# Mutating an antibody Fv against a DUF6916 domain

The surface this antibody covers is part strand and part loop. The strands present the nonpolar V17 and L29 alongside the charged E19 and R31, while the loops supply the stretches from M61 to R65 and from T97 to H99.

Correction on order aside, the sequences are given here for reference.

Target, a DUF6916 domain-containing protein from Pseudomonadaceae: MLNLISAEHFLQLQGQVCEFAADTGETLLLRVDSVNLKPNARMPSASAETRVPFSVGLTAMQPTRFMDGSCTVELPQLGRVSQLMVLREAALDRDPTQHYFQILFN

Starting Fv: VH: QVQLVESGAEVKKPGSSVKVSCKASGGSLREHFVSWVRQAPGRGLEWMGRFFPQLDKANYAQNFPGRVTITADKSTSTVYMELRSLTSDDTAVYYCARDEDAGSFGVWGQGTMVTVSS VL: AIRMTQSPSTLSASVGDRVTITCRASQTTDSFIAWYQQKPGKAPKLLIYDETNLLSGVPSRFSGSGSGTEFTLTISSLQPDDFATYYCQQLDSSGIWTFGQGTRLEIK

In silico complex, binder last:
Amino acid sequence: MLNLISAEHFLQLQGQVCEFAADTGETLLLRVDSVNLKPNARMPSASAETRVPFSVGLTAMQPTRFMDGSCTVELPQLGRVSQLMVLREAALDRDPTQHYFQILFN
Amino acid sequence: QVQLVESGAEVKKPGSSVKVSCKASGGSLREHFVSWVRQAPGRGLEWMGRFFPQLDKANYAQNFPGRVTITADKSTSTVYMELRSLTSDDTAVYYCARDEDAGSFGVWGQGTMVTVSS
Amino acid sequence: AIRMTQSPSTLSASVGDRVTITCRASQTTDSFIAWYQQKPGKAPKLLIYDETNLLSGVPSRFSGSGSGTEFTLTISSLQPDDFATYYCQQLDSSGIWTFGQGTRLEIK
Repeated sequence: MLNLISAEHFLQLQGQVCEFAADTGETLLLRVDSVNLKPNARMPSASAETRVPFSVGLTAMQPTRFMDGSCTVELPQLGRVSQLMVLREAALDRDPTQHYFQILFN
Repeated sequence: QVQLVESGAEVKKPGSSVKVSCKASGGSLREHFVSWVRQAPGRGLEWMGRFFPQLDKANYAQNFPGRVTITADKSTSTVYMELRSLTSDDTAVYYCARDEDAGSFGVWGQGTMVTVSS
Repeated sequence: AIRMTQSPSTLSASVGDRVTITCRASQTTDSFIAWYQQKPGKAPKLLIYDETNLLSGVPSRFSGSGSGTEFTLTISSLQPDDFATYYCQQLDSSGIWTFGQGTRLEIK
């Protein structure tokens, strides 16, 4: 299932809020803010048919102490997809009142 | 820049219901939690519940068991709060507020006075 | 739901005083605390979010602190514009908000 996920599944969700069910039982309401393709991050052994690496930037709709963990979300065409590693990241130069997360796909 | 405009004052009889509207000026409420907070005259703030229009998801305070429903219109520009089985204890100003940064209420409506009397 | 109790209910103070308002949660939680100021006839105004973070544009004489079950709002040098009612608010992990009952800060 995870190898069937492409950047396009998240591009269709850009600007929308999705429910991420953490394995801990917490539900995270995260807006899909960015989808960044990372073609230069391909493994040297990857064939031309392998997925282009990408990252998904997410913003929480309410404060949370969640740091990182395995989550389940509903994706277009794929339905419920589990075992997505959602990782907290620093705000950096973004709005410091918001809580930011990412998912990496290699 | 976003303003929340609520519907006008209402006078209601005990046992009836009231539905107050909250409309965003200069934006949509679709991707925001909208909370309802009331304040009886001379009393403190009381959170009633919230609604997230995009997900059709609500959370309600336990102090209003089964009496509060928060909904939105299809355009998600207006959120409604309905309070049923009114008593005189429900006389209050009803505020809508949009959840902003860190879940806190940064944008508030002007308040709607609801008076419940026989 | 977590109960939030503020103390004192009313506080009389003079311009220039340091004042502290306390908010106590009924149990230790992963809650997030905000503080609001309200003047008569007006909607509340957010001052502090996530226990300690001052909202942009709020004077630096306001500060928040606390953890566990006890949280405080401090005004280091009270100004005439600060006479108002103050509310704490917590958000729990289930998406339920609770306000404290309020503290009215009046001129002595």

Every structure and binding outcome here is computed, and nothing has been measured. Antibody residues carry the prefix H: or L: for the heavy or light chain, and target residues have none. Numbering runs sequentially along each chain. The parent is the best design so far.

At the start, H:F33, H:F52 and H:L55 cover the nonpolar patch of V17, L29 and M61, and H:R50 hydrogen-bonds to Q62. CDR-H3 reaches T97 and Q98, and L:F32 lies against P63, T64, R65 and H99. Salt bridges join H:K57 to E19 and L:E51 to R65.

## L:D30Q

L:D30Q is expected to bind about as well as the parent. This CDR-L1 residue only grazes R65 as either aspartate or glutamine, so its charge seems to matter little. The mutation is not kept.

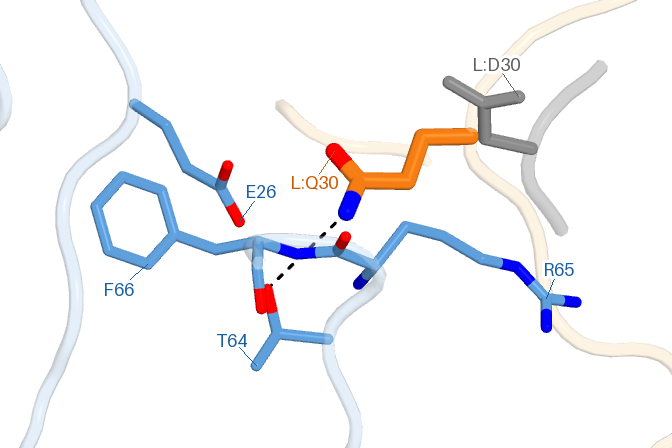
L:D30Q near T64 and R65, with the old side chain gray, the new one orange and target residues blue. Each close-up shows one of several predicted models, with close polar atoms joined by dashes; a bond that most other predictions lack is treated as absent in the text.

## H:R50G + H:F52L

With H:R50G + H:F52L, a much weaker binder is predicted. In the parent these CDR-H2 residues hydrogen-bond to Q62 and cover V17 and M61, respectively. The variant has no reliable pose, and either change could be responsible.

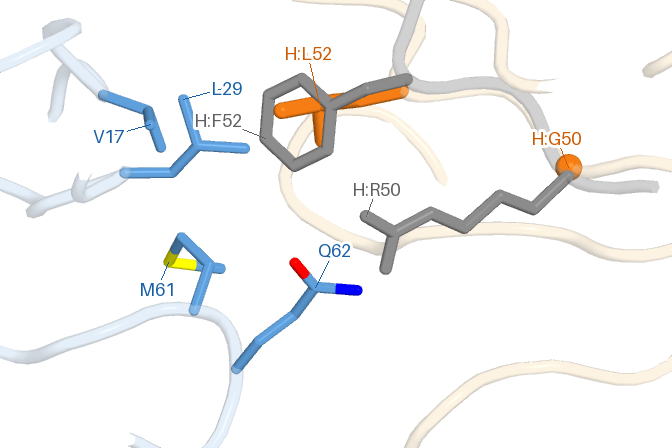
H:R50G + H:F52L with V17, L29, M61 and Q62.

## H:F52E

H:F52E is expected to be a much weaker binder. Its placement is uncertain, but a carboxylate is probably a poor substitute for a ring lying on V17 and M61, where burial would cost it water without offering a countercharge.

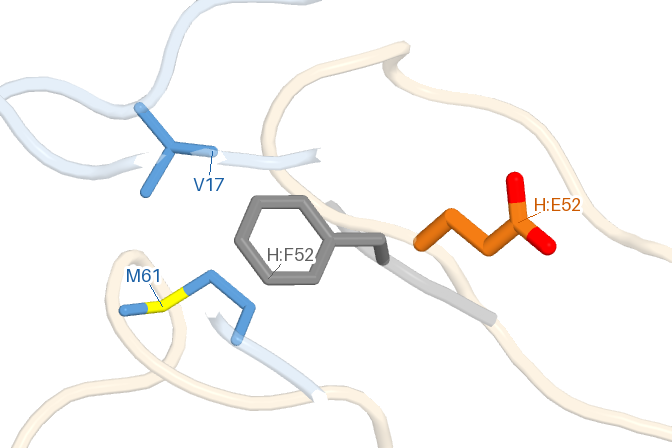
H:F52E laid onto the parent's pose, beside V17 and M61.

## H:G103H

The prediction for H:G103H is weaker binding. The CDR-H3 glycine just brushes P63, and the histidine variant cannot be placed with confidence. There may be little room for a side chain here.

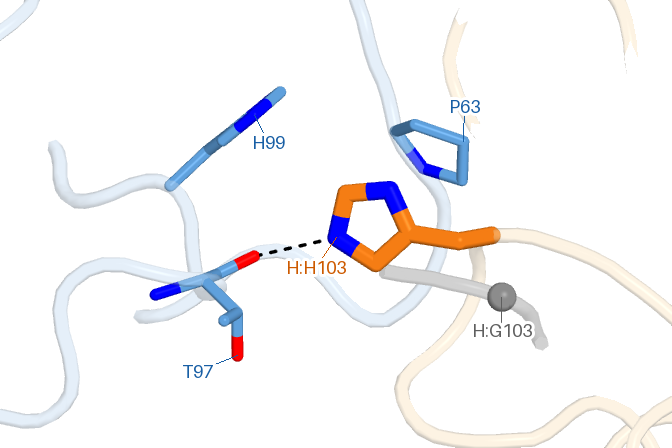
H:G103H near P63, T97 and H99.

## L:F32N

L:F32N gives a far weaker predicted binder. The phenylalanine spans P63, T64, R65 and H99, a surface that a small polar amide is unlikely to cover. No dependable pose emerges for the variant.

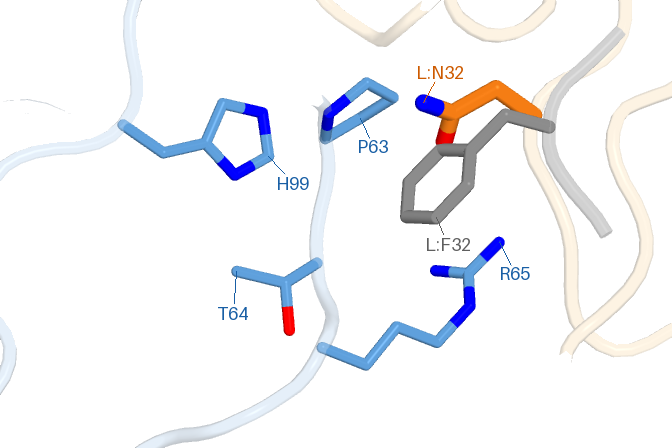
L:F32N laid onto the parent's pose, with P63, T64, R65 and H99.

## L:F32Y

L:F32Y is expected to bind more weakly, though the loss is smaller than with asparagine. Keeping the ring may preserve some packing on the P63 loop while the hydroxyl fits poorly, but the pose is too uncertain to tell.

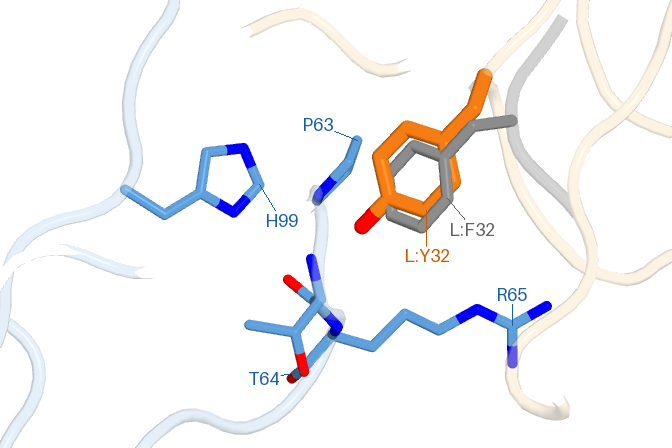
L:F32Y with P63, T64, R65 and H99.

## H:D101G + L:G95D

H:D101G + L:G95D is expected to be a stronger binder and becomes the parent. H:D101 gives up its hydrogen bond to Q98, leaving a glycine in light contact with both target loops, and the backbone bond from H:A102 to T97 also goes. In CDR-L3, L:D95 gains a hydrogen bond to Q62 where glycine had no steady contact. A carboxylate suits the glutamine amide, and removing one from CDR-H3 may also help, but this variant does not separate the two effects.

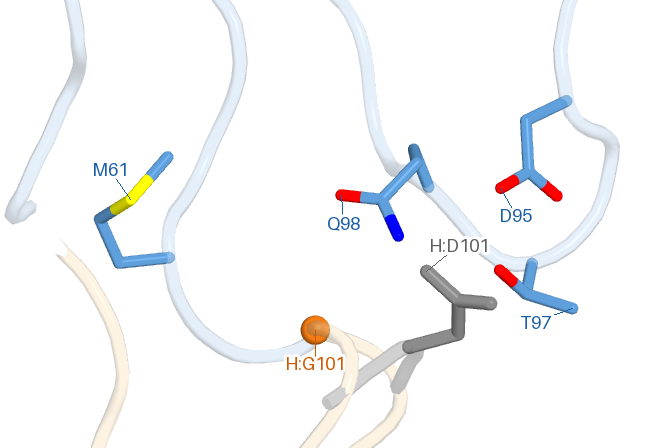
H:D101G with M61, T97 and Q98.

## H:A102W

Stronger binding is predicted for H:A102W, which is carried forward. Alanine scarcely reaches P63 and T97, whereas tryptophan both packs against T97 and hydrogen-bonds to it. The larger residue probably makes use of surface that was left uncovered. H:F52 also picks up contact with L29.

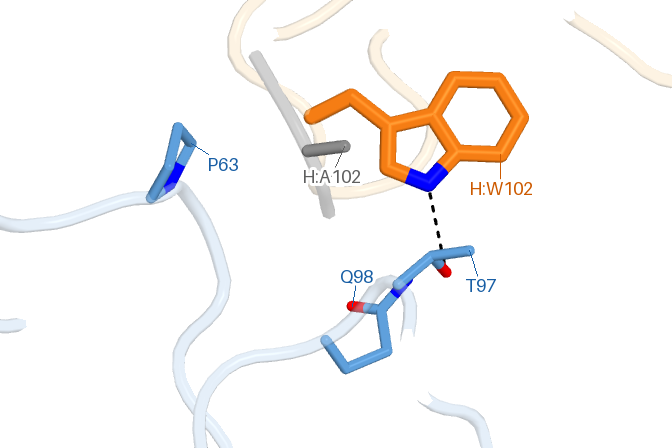
H:A102W beside P63, T97 and Q98.

## L:W97Y

L:W97Y is expected to be a stronger binder and is the new parent. The CDR-L3 tryptophan only skims Q62, the tyrosine has no steady target contact, and L:L91 loses its packing against P63. These contact changes do not explain the gain.

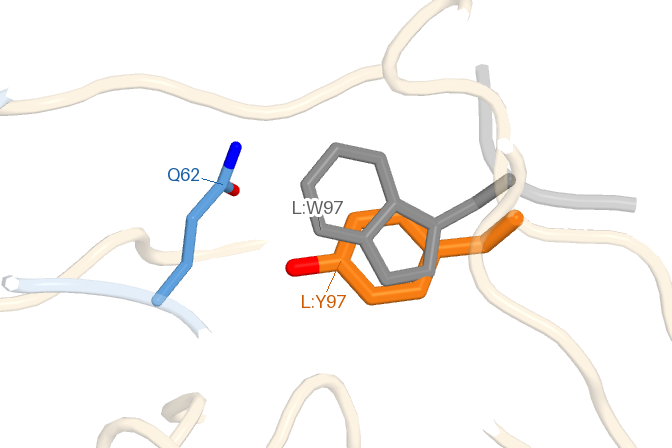
L:W97Y near Q62.

## L:F32N on the current parent

Here L:F32N yields a weaker predicted binder. Packing against P63, T64 and R65 disappears, and asparagine makes no steady contact in return. Also lost are the backbone hydrogen bonds from L:S31 to R65 and H:E100 to Q98, and the salt bridge from H:E31 to R31. The ring may therefore help seat both chains.

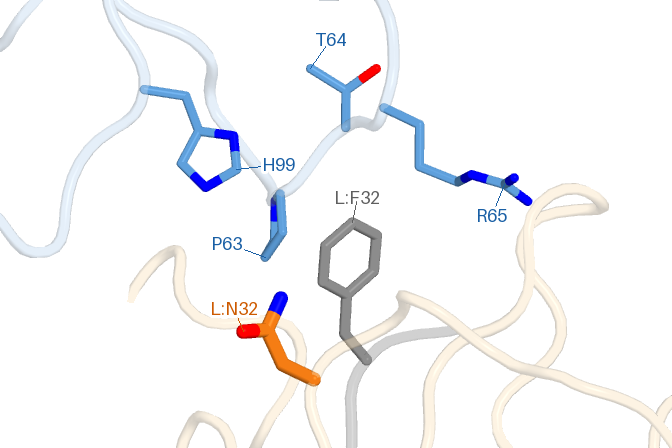
L:F32N with P63, T64, R65 and H99.

## H:G101Y

H:G101Y leaves expected binding essentially unchanged and is not kept. Tyrosine turns the glycine's glancing contacts into packing against M61 and Q98, but the H:E100 backbone bond to Q98 is lost. The two effects may cancel.

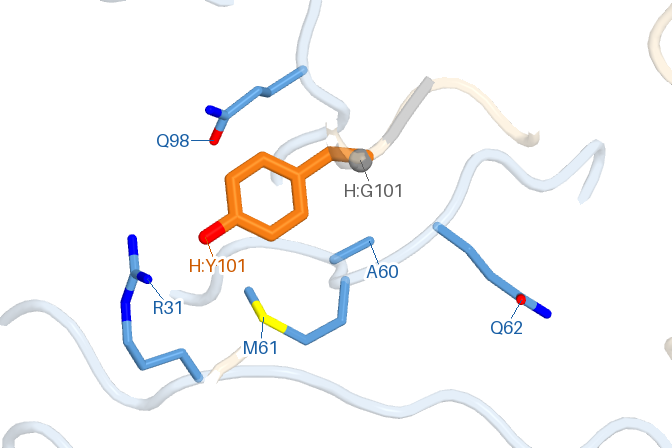
H:G101Y among R31, M61, Q62 and Q98.

## H:G101D + L:D95S

H:G101D + L:D95S is expected to be a much weaker binder. The restored H:D101 bonds to Q98 again and L:L91 regains P63, but L:S95 hardly reaches Q62, losing the aspartate's hydrogen bond. The H:E31 salt bridge and H:E100 backbone bond go too. This suggests that aspartate is better placed at L:95 than at H:101, although the two positions again change together.

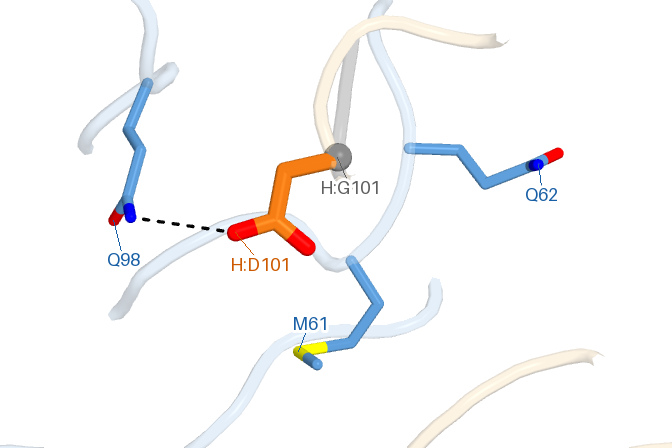
H:G101D with M61, Q62 and Q98.

## H:G103L

Predicted binding falls sharply with H:G103L. Leucine packs against Q62 and P63, where glycine only brushed P63, and L:D30 gains a backbone bond to R65. However, H:R50 loses Q62, H:F52 loses M61 and H:E100 loses Q98. As with histidine, bulk here seems to disturb the fit, so new local contact comes at a cost elsewhere.

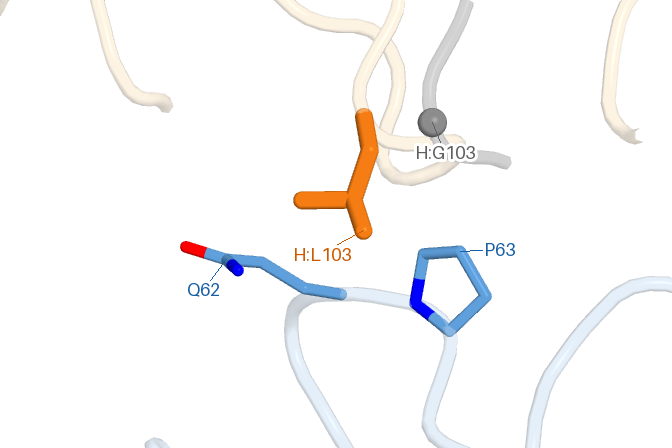
H:G103L beside Q62 and P63.

## H:G101Y + H:W102D

H:G101Y + H:W102D is expected to be on a par with the parent, which stays. Tyrosine again lies against M61 and Q98, while aspartate gives up the tryptophan's hold on T97. L:L91 regains P63 and the H:E100 bond is lost. Since H:G101Y alone is also neutral, the tryptophan appears dispensable when tyrosine sits next door.

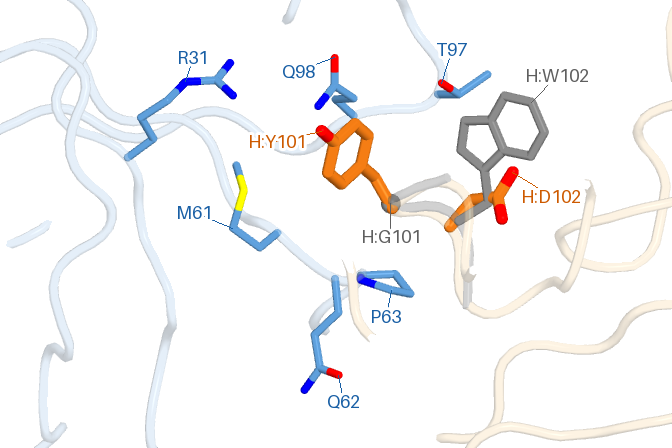
H:G101Y + H:W102D with M61, P63, T97 and Q98.

## H:E31P + H:F52T

A much weaker binder is expected from H:E31P + H:F52T. In the parent, H:E31 touches V17 and pairs with R31, and H:F52 covers V17, L29 and M61. The variant has no trustworthy pose. Losing the charge, shrinking the ring to threonine or constraining CDR-H1 could each contribute.

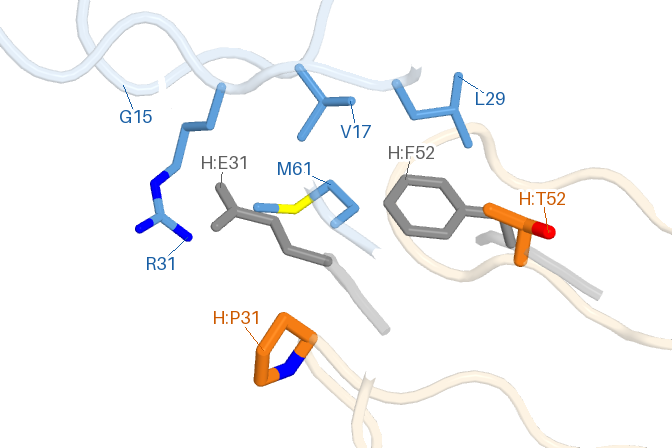
H:E31P + H:F52T with V17, L29, R31 and M61.

## H:G101L

H:G101L is predicted to bind far more weakly, with no reliable pose to compare against glycine's light contacts. Size alone cannot be the reason, because tyrosine is tolerated. A branched side chain may fit between M61 and Q98 less well than a flat ring.

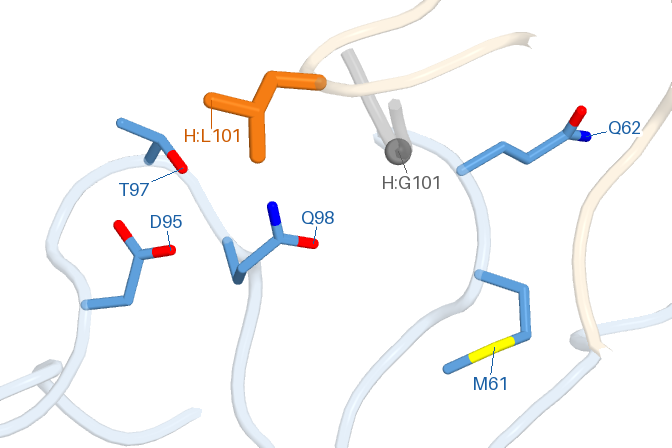
H:G101L laid onto the parent's pose, near M61, Q62, T97 and Q98.

## H:F33Y + H:R50I

H:F33Y + H:R50I is expected to be a much weaker binder, and its placement is unresolved. The parent's H:F33 rests on L29 and Q62, and H:R50 bonds to Q62. Isoleucine cannot make that side-chain bond, but the added hydroxyl could also be at fault.

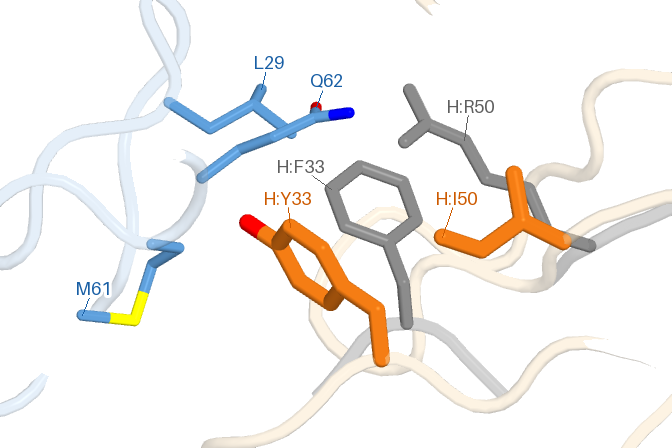
H:F33Y + H:R50I with L29, M61 and Q62.

## H:L55Y + L:S31W

For H:L55Y + L:S31W, the prediction is far weaker binding. H:L55 had packed against L29, and L:S31 had made a backbone bond to R65. Either larger residue might crowd its site, but without a credible pose the cause stays open.

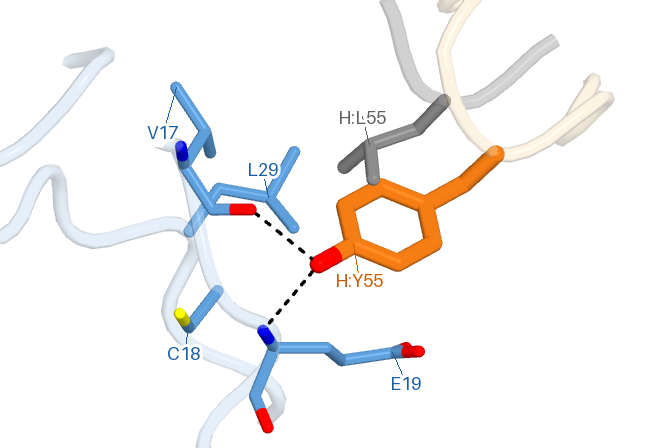
H:L55Y near V17, E19 and L29.

## The final design

The best design carries H:D101G + H:A102W + L:G95D + L:W97Y. It is expected to be a much stronger binder than the start, and its interface is modelled with moderate confidence.

Final Fv: VH: QVQLVESGAEVKKPGSSVKVSCKASGGSLREHFVSWVRQAPGRGLEWMGRFFPQLDKANYAQNFPGRVTITADKSTSTVYMELRSLTSDDTAVYYCARDEGWGSFGVWGQGTMVTVSS VL: AIRMTQSPSTLSASVGDRVTITCRASQTTDSFIAWYQQKPGKAPKLLIYDETNLLSGVPSRFSGSGSGTEFTLTISSLQPDDFATYYCQQLDSSDIYTFGQGTRLEIK

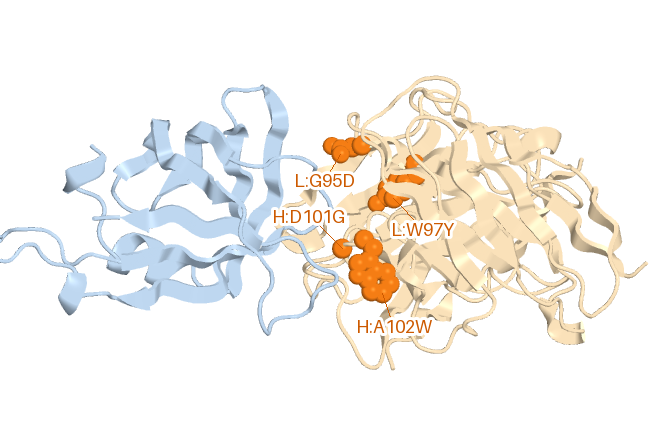
The final complex, with the target pale blue, the binder pale orange and side chains that differ from the start as orange spheres.

## What this target wants

The predictions favor nonpolar cover for V17, L29 and M61, supplied by H:F33, H:F52 and H:L55, and a phenylalanine at L:32 against P63 to R65. Q62 takes hydrogen bonds from H:R50 and L:D95. Every variant that removes either is expected to bind much more weakly, though each has a second mutation. Salt bridges from H:E31, H:K57 and L:E51 match R31, E19 and R65, but none is tested alone.

In CDR-H3, the predictions favor glycine or tyrosine at H:101, tryptophan at H:102 when H:101 is glycine, and glycine at H:103. Tyrosine is preferred to tryptophan at L:97, for reasons the contacts do not show. The changes to avoid are a negative charge at H:52, asparagine or tyrosine at L:32, leucine at H:101 and bulk at H:103.